Edits to a minibinder against acireductone dioxygenase

The target was a bacterial acireductone dioxygenase.

Target sequence: MKGSRVNLKDAFEKVTFLEDRTPEHSLSGEGEDAFATLSEYRDGGVFIAHYEGKSEWERHPGDELVHVLEGQTTIFLLNGDDETLISLSAGELVVVPENVWHRFDTPSGVKVMTVTPQPTEHSIERPDN

Starting binder: SKSAEELMEEVERVMEETADLKEVKRIIKEIREKVGDDKELKEKLHKLLNEVFEFFKNEIPGI

Co-folded model of the target and the binder:
């Protein structure tokens, strides 16, 4: 909720750790308690997640801030026929550019916070670009 | 009990009739359990999931 303080340590205590995340989890309802919306932010939100596994492909209508608080994740960004891999560990962040398809591969676990404009486009398969 | 494929048809009906994302997620969980490691059914499920993502794109946040 805008205008209210959020303590991230407390917020992460309320989410569970989702093991073996797969792209299907976004639509099966399984592991939803590993994700939380902390606040609205412009046309999107501030989100957190605590998981291990792989996400589906996503893109957003504006830049996304991705900040890793614990653990590690690798972001795969599509640039035409090429992929850029960015490894993020605790204390690191990246801005995912507007309309760039990306996915996360998190082999051991991550606590991540994002500031993400909505709506998000999703794809199970690598999208055609 | 319904087959995975019959449940996939039910997802289509729920989208058309009520557009109830919570109900769709409940059915998708059941489908996922029935599909297991069956490769052909997984491919059918993945095609359905992309359709569901598009239908509900304003209701499914990215993370």
């Amino acid at each position: 909720m805008k205008g209210s303080r959020v303590n991230l340590k407390d917020a992460f205590e309320k989410v569970t750790f989702l093991e073996d995340r797969t792209p299907e989890h976004s639509l099966s309802g399984e592991g939803e308690d590993a994700f939380a919306t902390l606040s609205e932010y412009r046309d999107g939100g501030v989100f957190i997640a605590h998981y291990e596994g792989k996400s589906e492909w996503e893109r957003h209508p504006g830049d996304e801030l991705v900040h890793v608080l614990e653990g590690q994740t690798t972001i795969f960004l599509l640039n035409g026929d090429d992929e850029t891999l960015i490894s993020l560990s605790a204390g690191e962040l990246v801005v995912v550019p507007e309309n760039v398809w990306h996915r996360f591969d998190t082999p051991s676990g991550v606590k991540v916070m994002t500031v993400t404009p909505q709506p998000t486009e999703h794809s199970i398969e690598r999208p055609d670009n | 009990s319904k087959s995975a494929e019959e449940l996939m048809e039910e997802v289509e009906r729920v989208m058309e009739e009520t557009a109830d994302l919570k109900e769709v997620k409940r059915i998708i969980k059941e489908i996922r359990e029935k599909v297991g490691d069956d490769k052909e059914l997984k491919e059918k499920l993945h095609k359905l999931l992309n359709e569901v993502f598009e239908f509900f794109k304003n209701e499914i946040p990215g993370i």

All structures and outcomes here are computed predictions, and no affinity was measured.

Each candidate was compared with the parent sequence, the best design up to that point. The first carried A19G, at a binder loop position with no steady target contact. This edit is worth a look because it left predicted binding about where it was. Glycine made no steady contact either, and the parent sequence was kept.

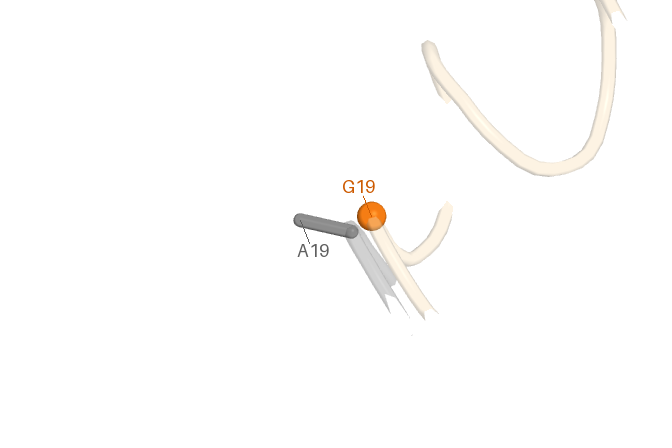
A19G, with no target residue near enough to draw; close-ups show old side chains gray, new ones orange and target residues blue. Throughout, dashed lines are the polar contacts of just the one model drawn; the discussion ignores those that don't recur across predictions.

H46K replaced a histidine in binder helix 3 that hydrogen-bonded to target E24 and lay against it and I124. Predicted engagement of the target waned, and the edit was dropped. Lysine kept only the I124 contact, while binder E43 came close to the like-charged target E125. A positive charge was apparently no substitute for the histidine's hydrogen bond.

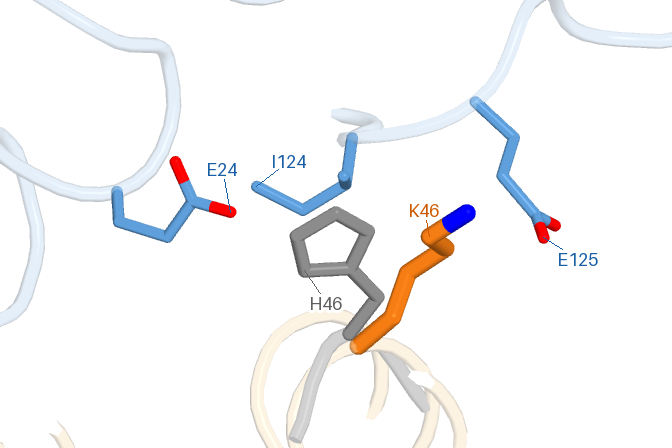
H46K with target E24, I124 and E125.

F53T and I60R came together. In helix 3, F53 sat among target S26, L27, E56, H122 and I124; in the binder's tail, I60 touched L27 and H122 and made a backbone hydrogen bond to the latter. Here's what the pair did: it sharply lowered predicted affinity. No reliable pose emerged, and the pair was discarded. Both edits put polar groups where hydrophobic ones had covered L27, so either could have been responsible.

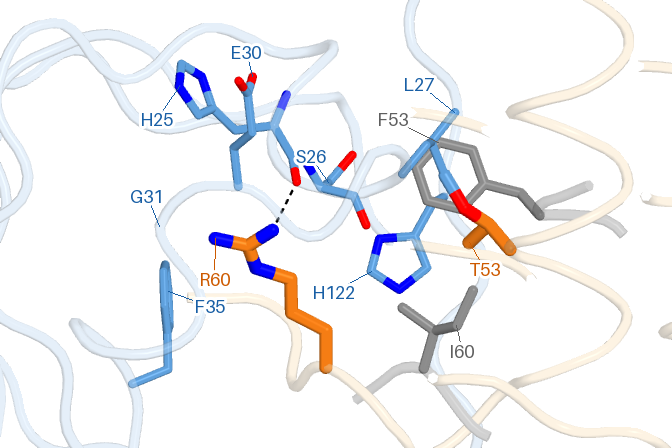
F53T and I60R with target residues including S26, L27 and H122.

K57H and N58W changed the loop after helix 3, where K57 grazed target P119 and T120, and N58 grazed P119. The pair merits a look because it severely impaired modelled binding. The binder could not be placed with confidence, and the parent sequence stayed. Such light contacts do not explain the loss, though bulky rings might have disturbed the loop.

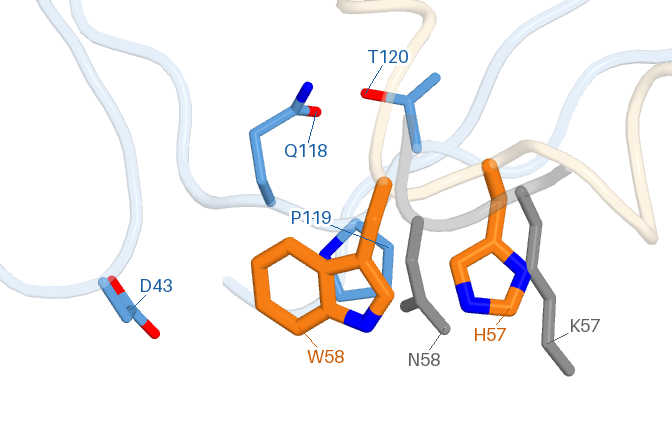
K57H and N58W with target D43, Q118, P119 and T120.

The next candidate combined F53I, at the ring lying between target L27, H122 and I124, with N58S, beside target P119. Computed engagement weakened, and neither edit was kept. The pose was again uncertain. Isoleucine is hydrophobic but branched and shorter than phenylalanine, and may have filled the site poorly, although the serine's share is unknown.

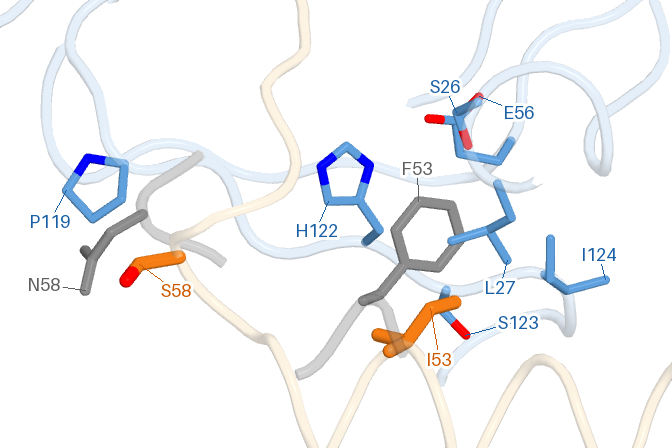
F53I and N58S with target residues including L27, P119, H122 and I124.

H46F and N58I replaced the binder's hydrogen-bond partner for target E24 and the asparagine brushing target P119. Together they lowered predicted affinity a great deal and were rejected. There was no trustworthy complex to inspect. Phenylalanine cannot hydrogen-bond to a glutamate, which is a plausible cost, but N58I may also have contributed.

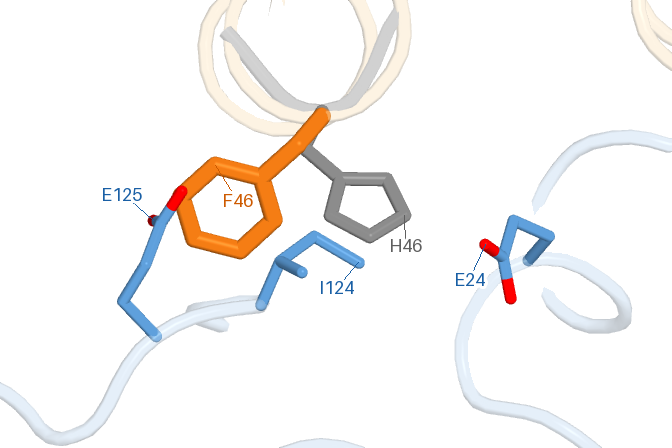
H46F, superimposed on the parent's pose, with target E24, I124 and E125.

F53L changed only the ring nestled among target S26, L27, E56, H122 and I124. It deserves attention because it greatly impaired predicted binding. No dependable pose was found, and F53 was retained. With no second edit to blame, this suggested that hydrophobicity was not enough and that the site wanted the ring's size and flat shape.

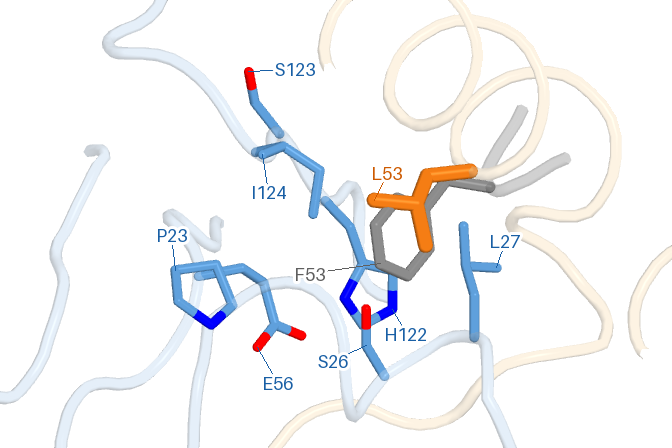
F53L with target residues including S26, L27, H122 and I124.

R32N and P61Q were made together. R32, in helix 2, rested on target E24 and formed a salt bridge with E30, while P61, in the tail, lay on target F47. Predicted engagement intensified, and this candidate became the parent sequence. N32 kept the E24 contact without the salt bridge. Q61 kept F47 and reached target Q118, to which binder G62 now made a backbone hydrogen bond, while I60 lost its bond to H122. Removing the proline may have let the tail settle better, but neither edit was tested alone.

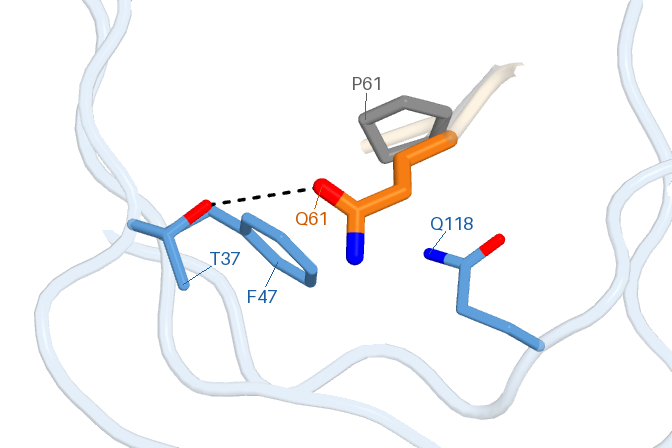
P61Q with target T37, F47 and Q118.

F53D and N58R put charges in place of the ring against target L27 and the asparagine near target P119. Their effect was to lower computed affinity steeply, so the parent sequence stood. The binding mode was left unresolved. A carboxylate would be poorly suited to a partly hydrophobic site bordered by target E56, though the arginine's part could not be separated.

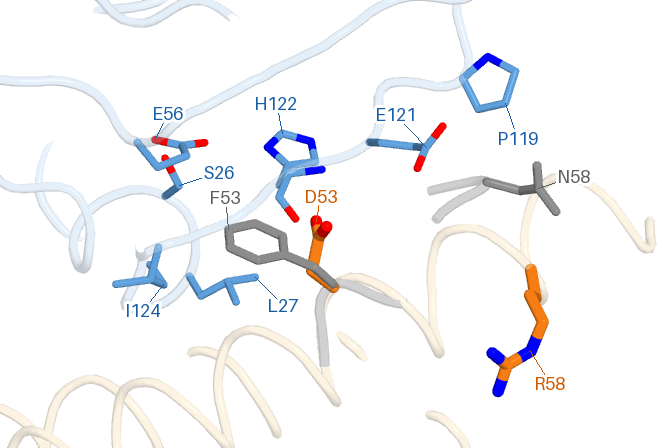
F53D and N58R, superimposed on the parent's pose, with target residues including L27, E56, P119 and H122.

K25G and L49M involved both contacting helices. K25, in helix 2, leaned on target L27 and formed a salt bridge with E32; L49, in helix 3, touched target E24, L27 and I124. The pair is of interest because it badly impaired modelled binding, and it was set aside. Methionine kept the leucine's contacts and added target P23, but glycine only skimmed L27 and S28. Binder I28 lost both those residues and I60 lost L27, despite regaining its H122 bond. The missing salt bridge and looser cover over L27 were likely costs, though neither edit was isolated.

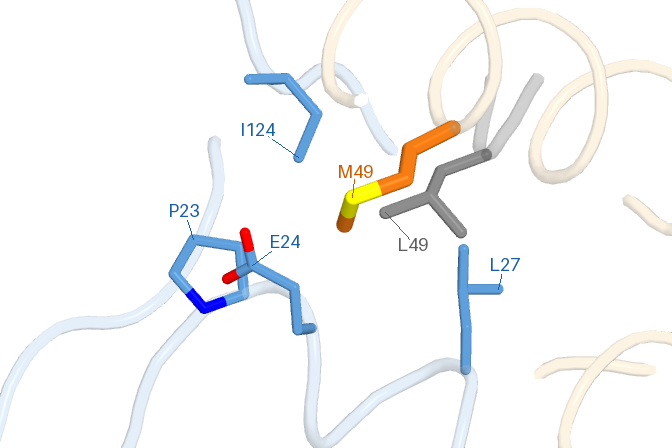
L49M with target P23, E24, L27 and I124.

N50D altered a helix 3 asparagine that lay against target I124 and hydrogen-bonded to its backbone and to E125. Predicted engagement strengthened, and the edit entered the parent sequence. Aspartate touched target S123 and I124 and bonded to the backbone of both I124 and E125, and binder I60's bond to H122 returned. A carboxylate is a good acceptor for backbone NH groups, which probably outweighed the nearby acidic side chain.

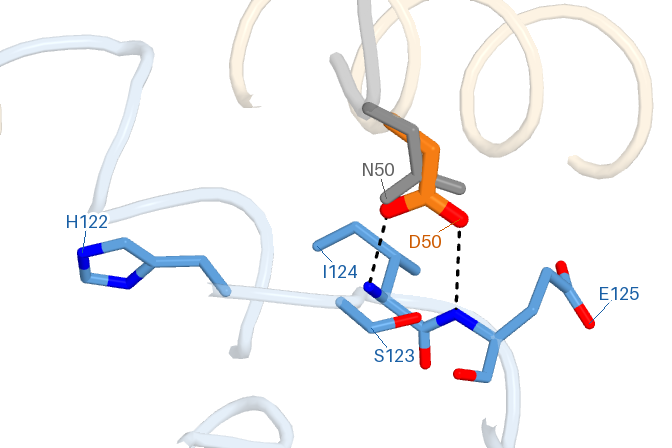
N50D with target H122, S123, I124 and E125.

K29Y replaced a helix 2 lysine resting on target S28 and E30. It kept predicted affinity about the same and was not adopted. Tyrosine touched the same residues, suggesting that this position did not depend on a positive charge.

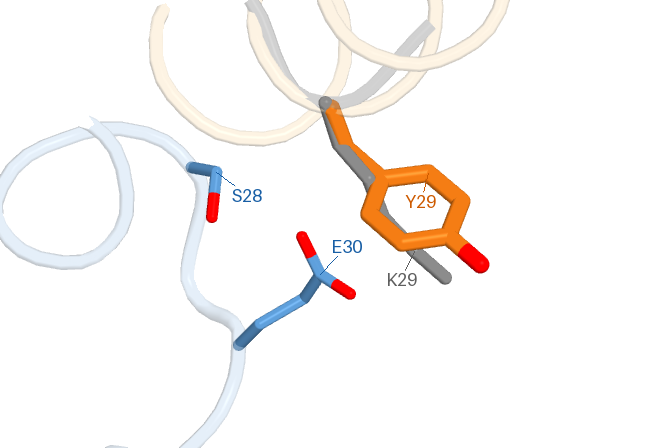
K29Y with target S28 and E30.

K57I changed the loop lysine that grazed target P119 and T120. It is worth a look because it improved predicted binding, and it joined the parent sequence. Isoleucine brushed the same residues and also target E121, while binder I60 lost its bond to H122. These faint contacts do not account for the gain; a branched side chain may have steadied the loop.

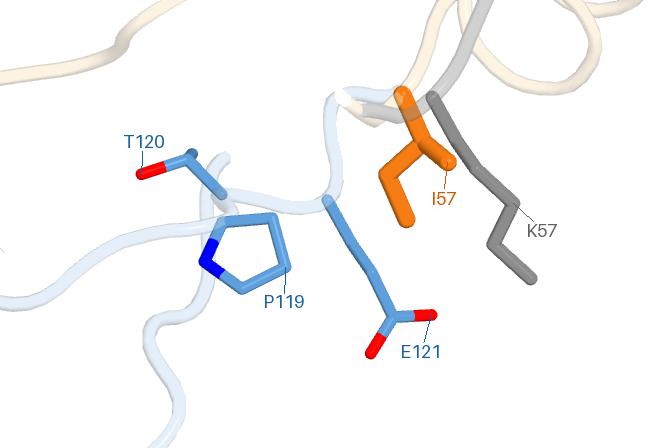
K57I with target P119, T120 and E121.

K25F put a ring in place of the lysine that lay on target L27 and paired with E32. Modelled engagement fell away sharply, and K25 was kept. Phenylalanine touched target L27, S28 and G29, and binder N32 gained contacts with target H25 and the E24 backbone. However, the salt bridge was gone, binder F53 lost target S26, and binder K29 lost S28. As with the glycine candidate, losing the charge pair was a likely cause, and extra packing did not make up for it.

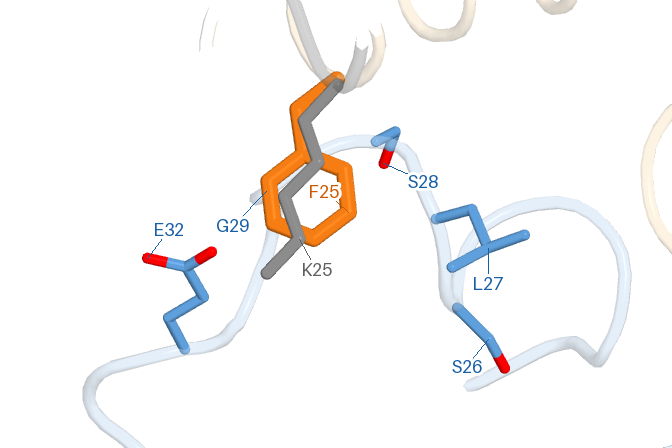
K25F with target S26, L27, S28, G29 and E32.

K42H edited a helix 3 lysine that only just reached target E24. It lowered predicted affinity and was left out. Histidine made the same marginal contact, and binder E33 was no longer close to the like-charged target E30, so the contacts offer no explanation. Lysine may have supplied longer-range attraction to this acidic surface.

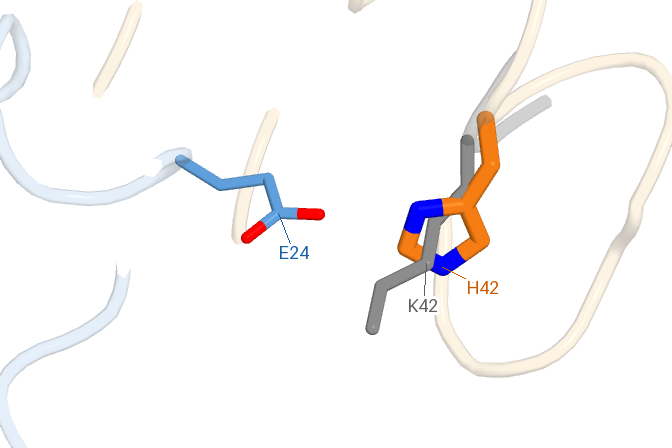
K42H with target E24.

G62L added a side chain to the tail glycine whose backbone bonded to target Q118. The edit bears examining because it impaired computed binding, and it went no further. Leucine reached target S26 and F35, and binder I63 gained a backbone bond to target R21. But the Q118 bond disappeared, along with Q61's contact there and K29's with target S28. The tail probably needed glycine's small size or flexibility to lie against Q118.

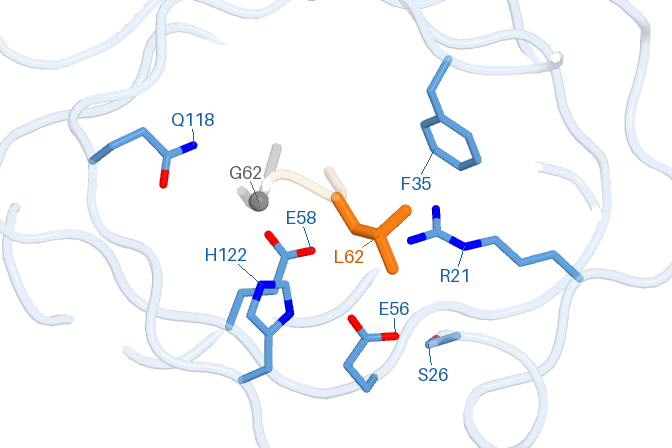
G62L with target residues including R21, S26, F35 and Q118.

H46N and Q61F replaced the histidine that bonded to target E24 and touched I124, and the glutamine lying on target F47 and Q118. Predicted engagement declined, and the parent sequence held. F61 kept the glutamine's contacts, whereas N46 kept I124 but lost the E24 bond. Elsewhere, binder I60 regained its bond to target H122 and K29 lost S28. The echo of H46K pointed toward position 46, without clearing Q61F.

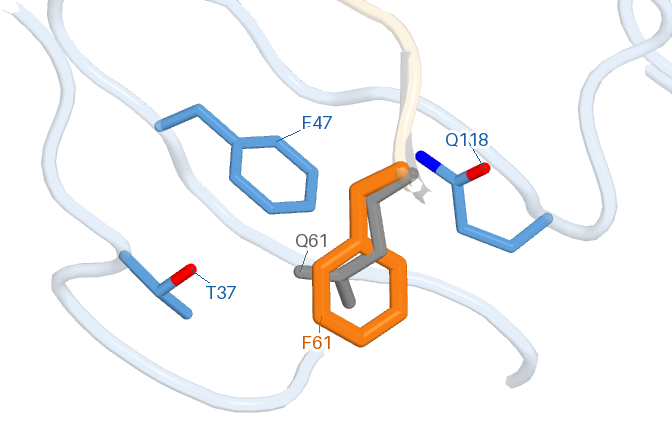
Q61F with target T37, F47 and Q118.

F53S put a small hydroxyl side chain in place of the ring contacting target S26, L27, E56, H122 and I124. Here's what it did: it lowered predicted affinity drastically, and it was not carried forward. Serine touched only H122, bonding to its backbone. Binder K25 slid from target L27 to S28, and N32 lost target E24. A new hydrogen bond apparently could not replace a ring that helped seat both helices.

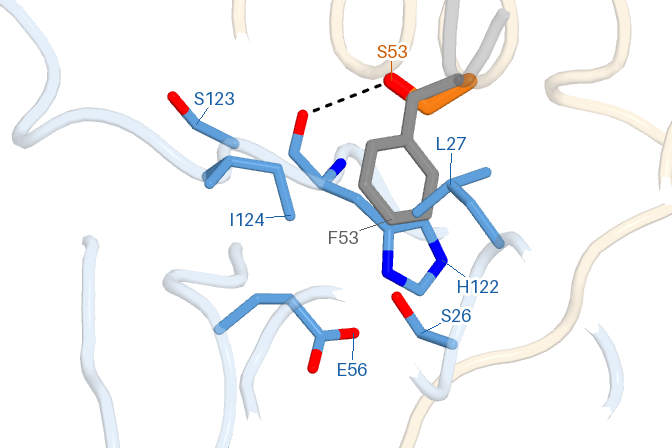
F53S with target residues including S26, L27, H122 and I124.

The best design was the K57I candidate, which also carried R32N, P61Q and N50D. It was predicted to bind far better than the starting binder, with a confidently modelled interface.

Final binder: SKSAEELMEEVERVMEETADLKEVKRIIKEINEKVGDDKELKEKLHKLLDEVFEFFINEIQGI

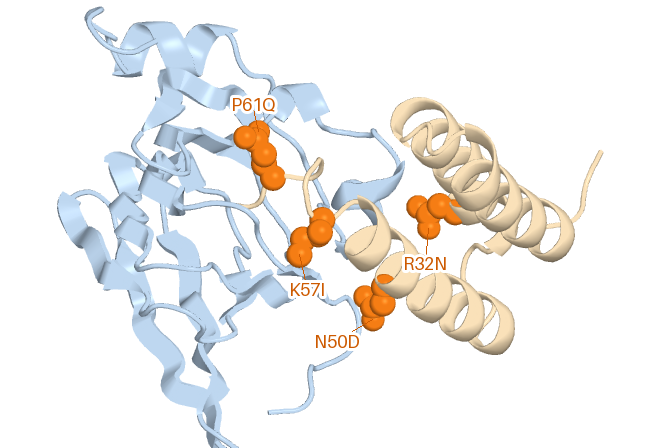
The final complex, with the target pale blue, the binder pale orange and side chains that differ from the start as orange spheres.

For this target, the predictions favor a hydrophobic cluster around its L27, H122 and I124, built on binder F53 with I28, L49, V52 and I60. Every candidate that replaced F53 fared worse, even with leucine alone. Around that cluster they favor specific polar partners: lysine at binder 25 for target E32, histidine at 46 for target E24, and aspartate at 50 for the backbone of target I124 and E125. Lysine was preferred to histidine at 42, while 29 accepted tyrosine and the salt bridge from 32 could be spared, at least alongside P61Q.

In the binder's tail, the predictions favor isoleucine at 57 and glutamine at 61, the latter introduced together with N32. They also favor glycine at 62, bonded to target Q118, in a tail that places I63 against target F35 and F47. N58 was never changed alone, so its needs remain open. The edits to avoid, by these predictions, are those that shrink the ring at 53, break the E24 or E32 pairings, or add bulk at 62.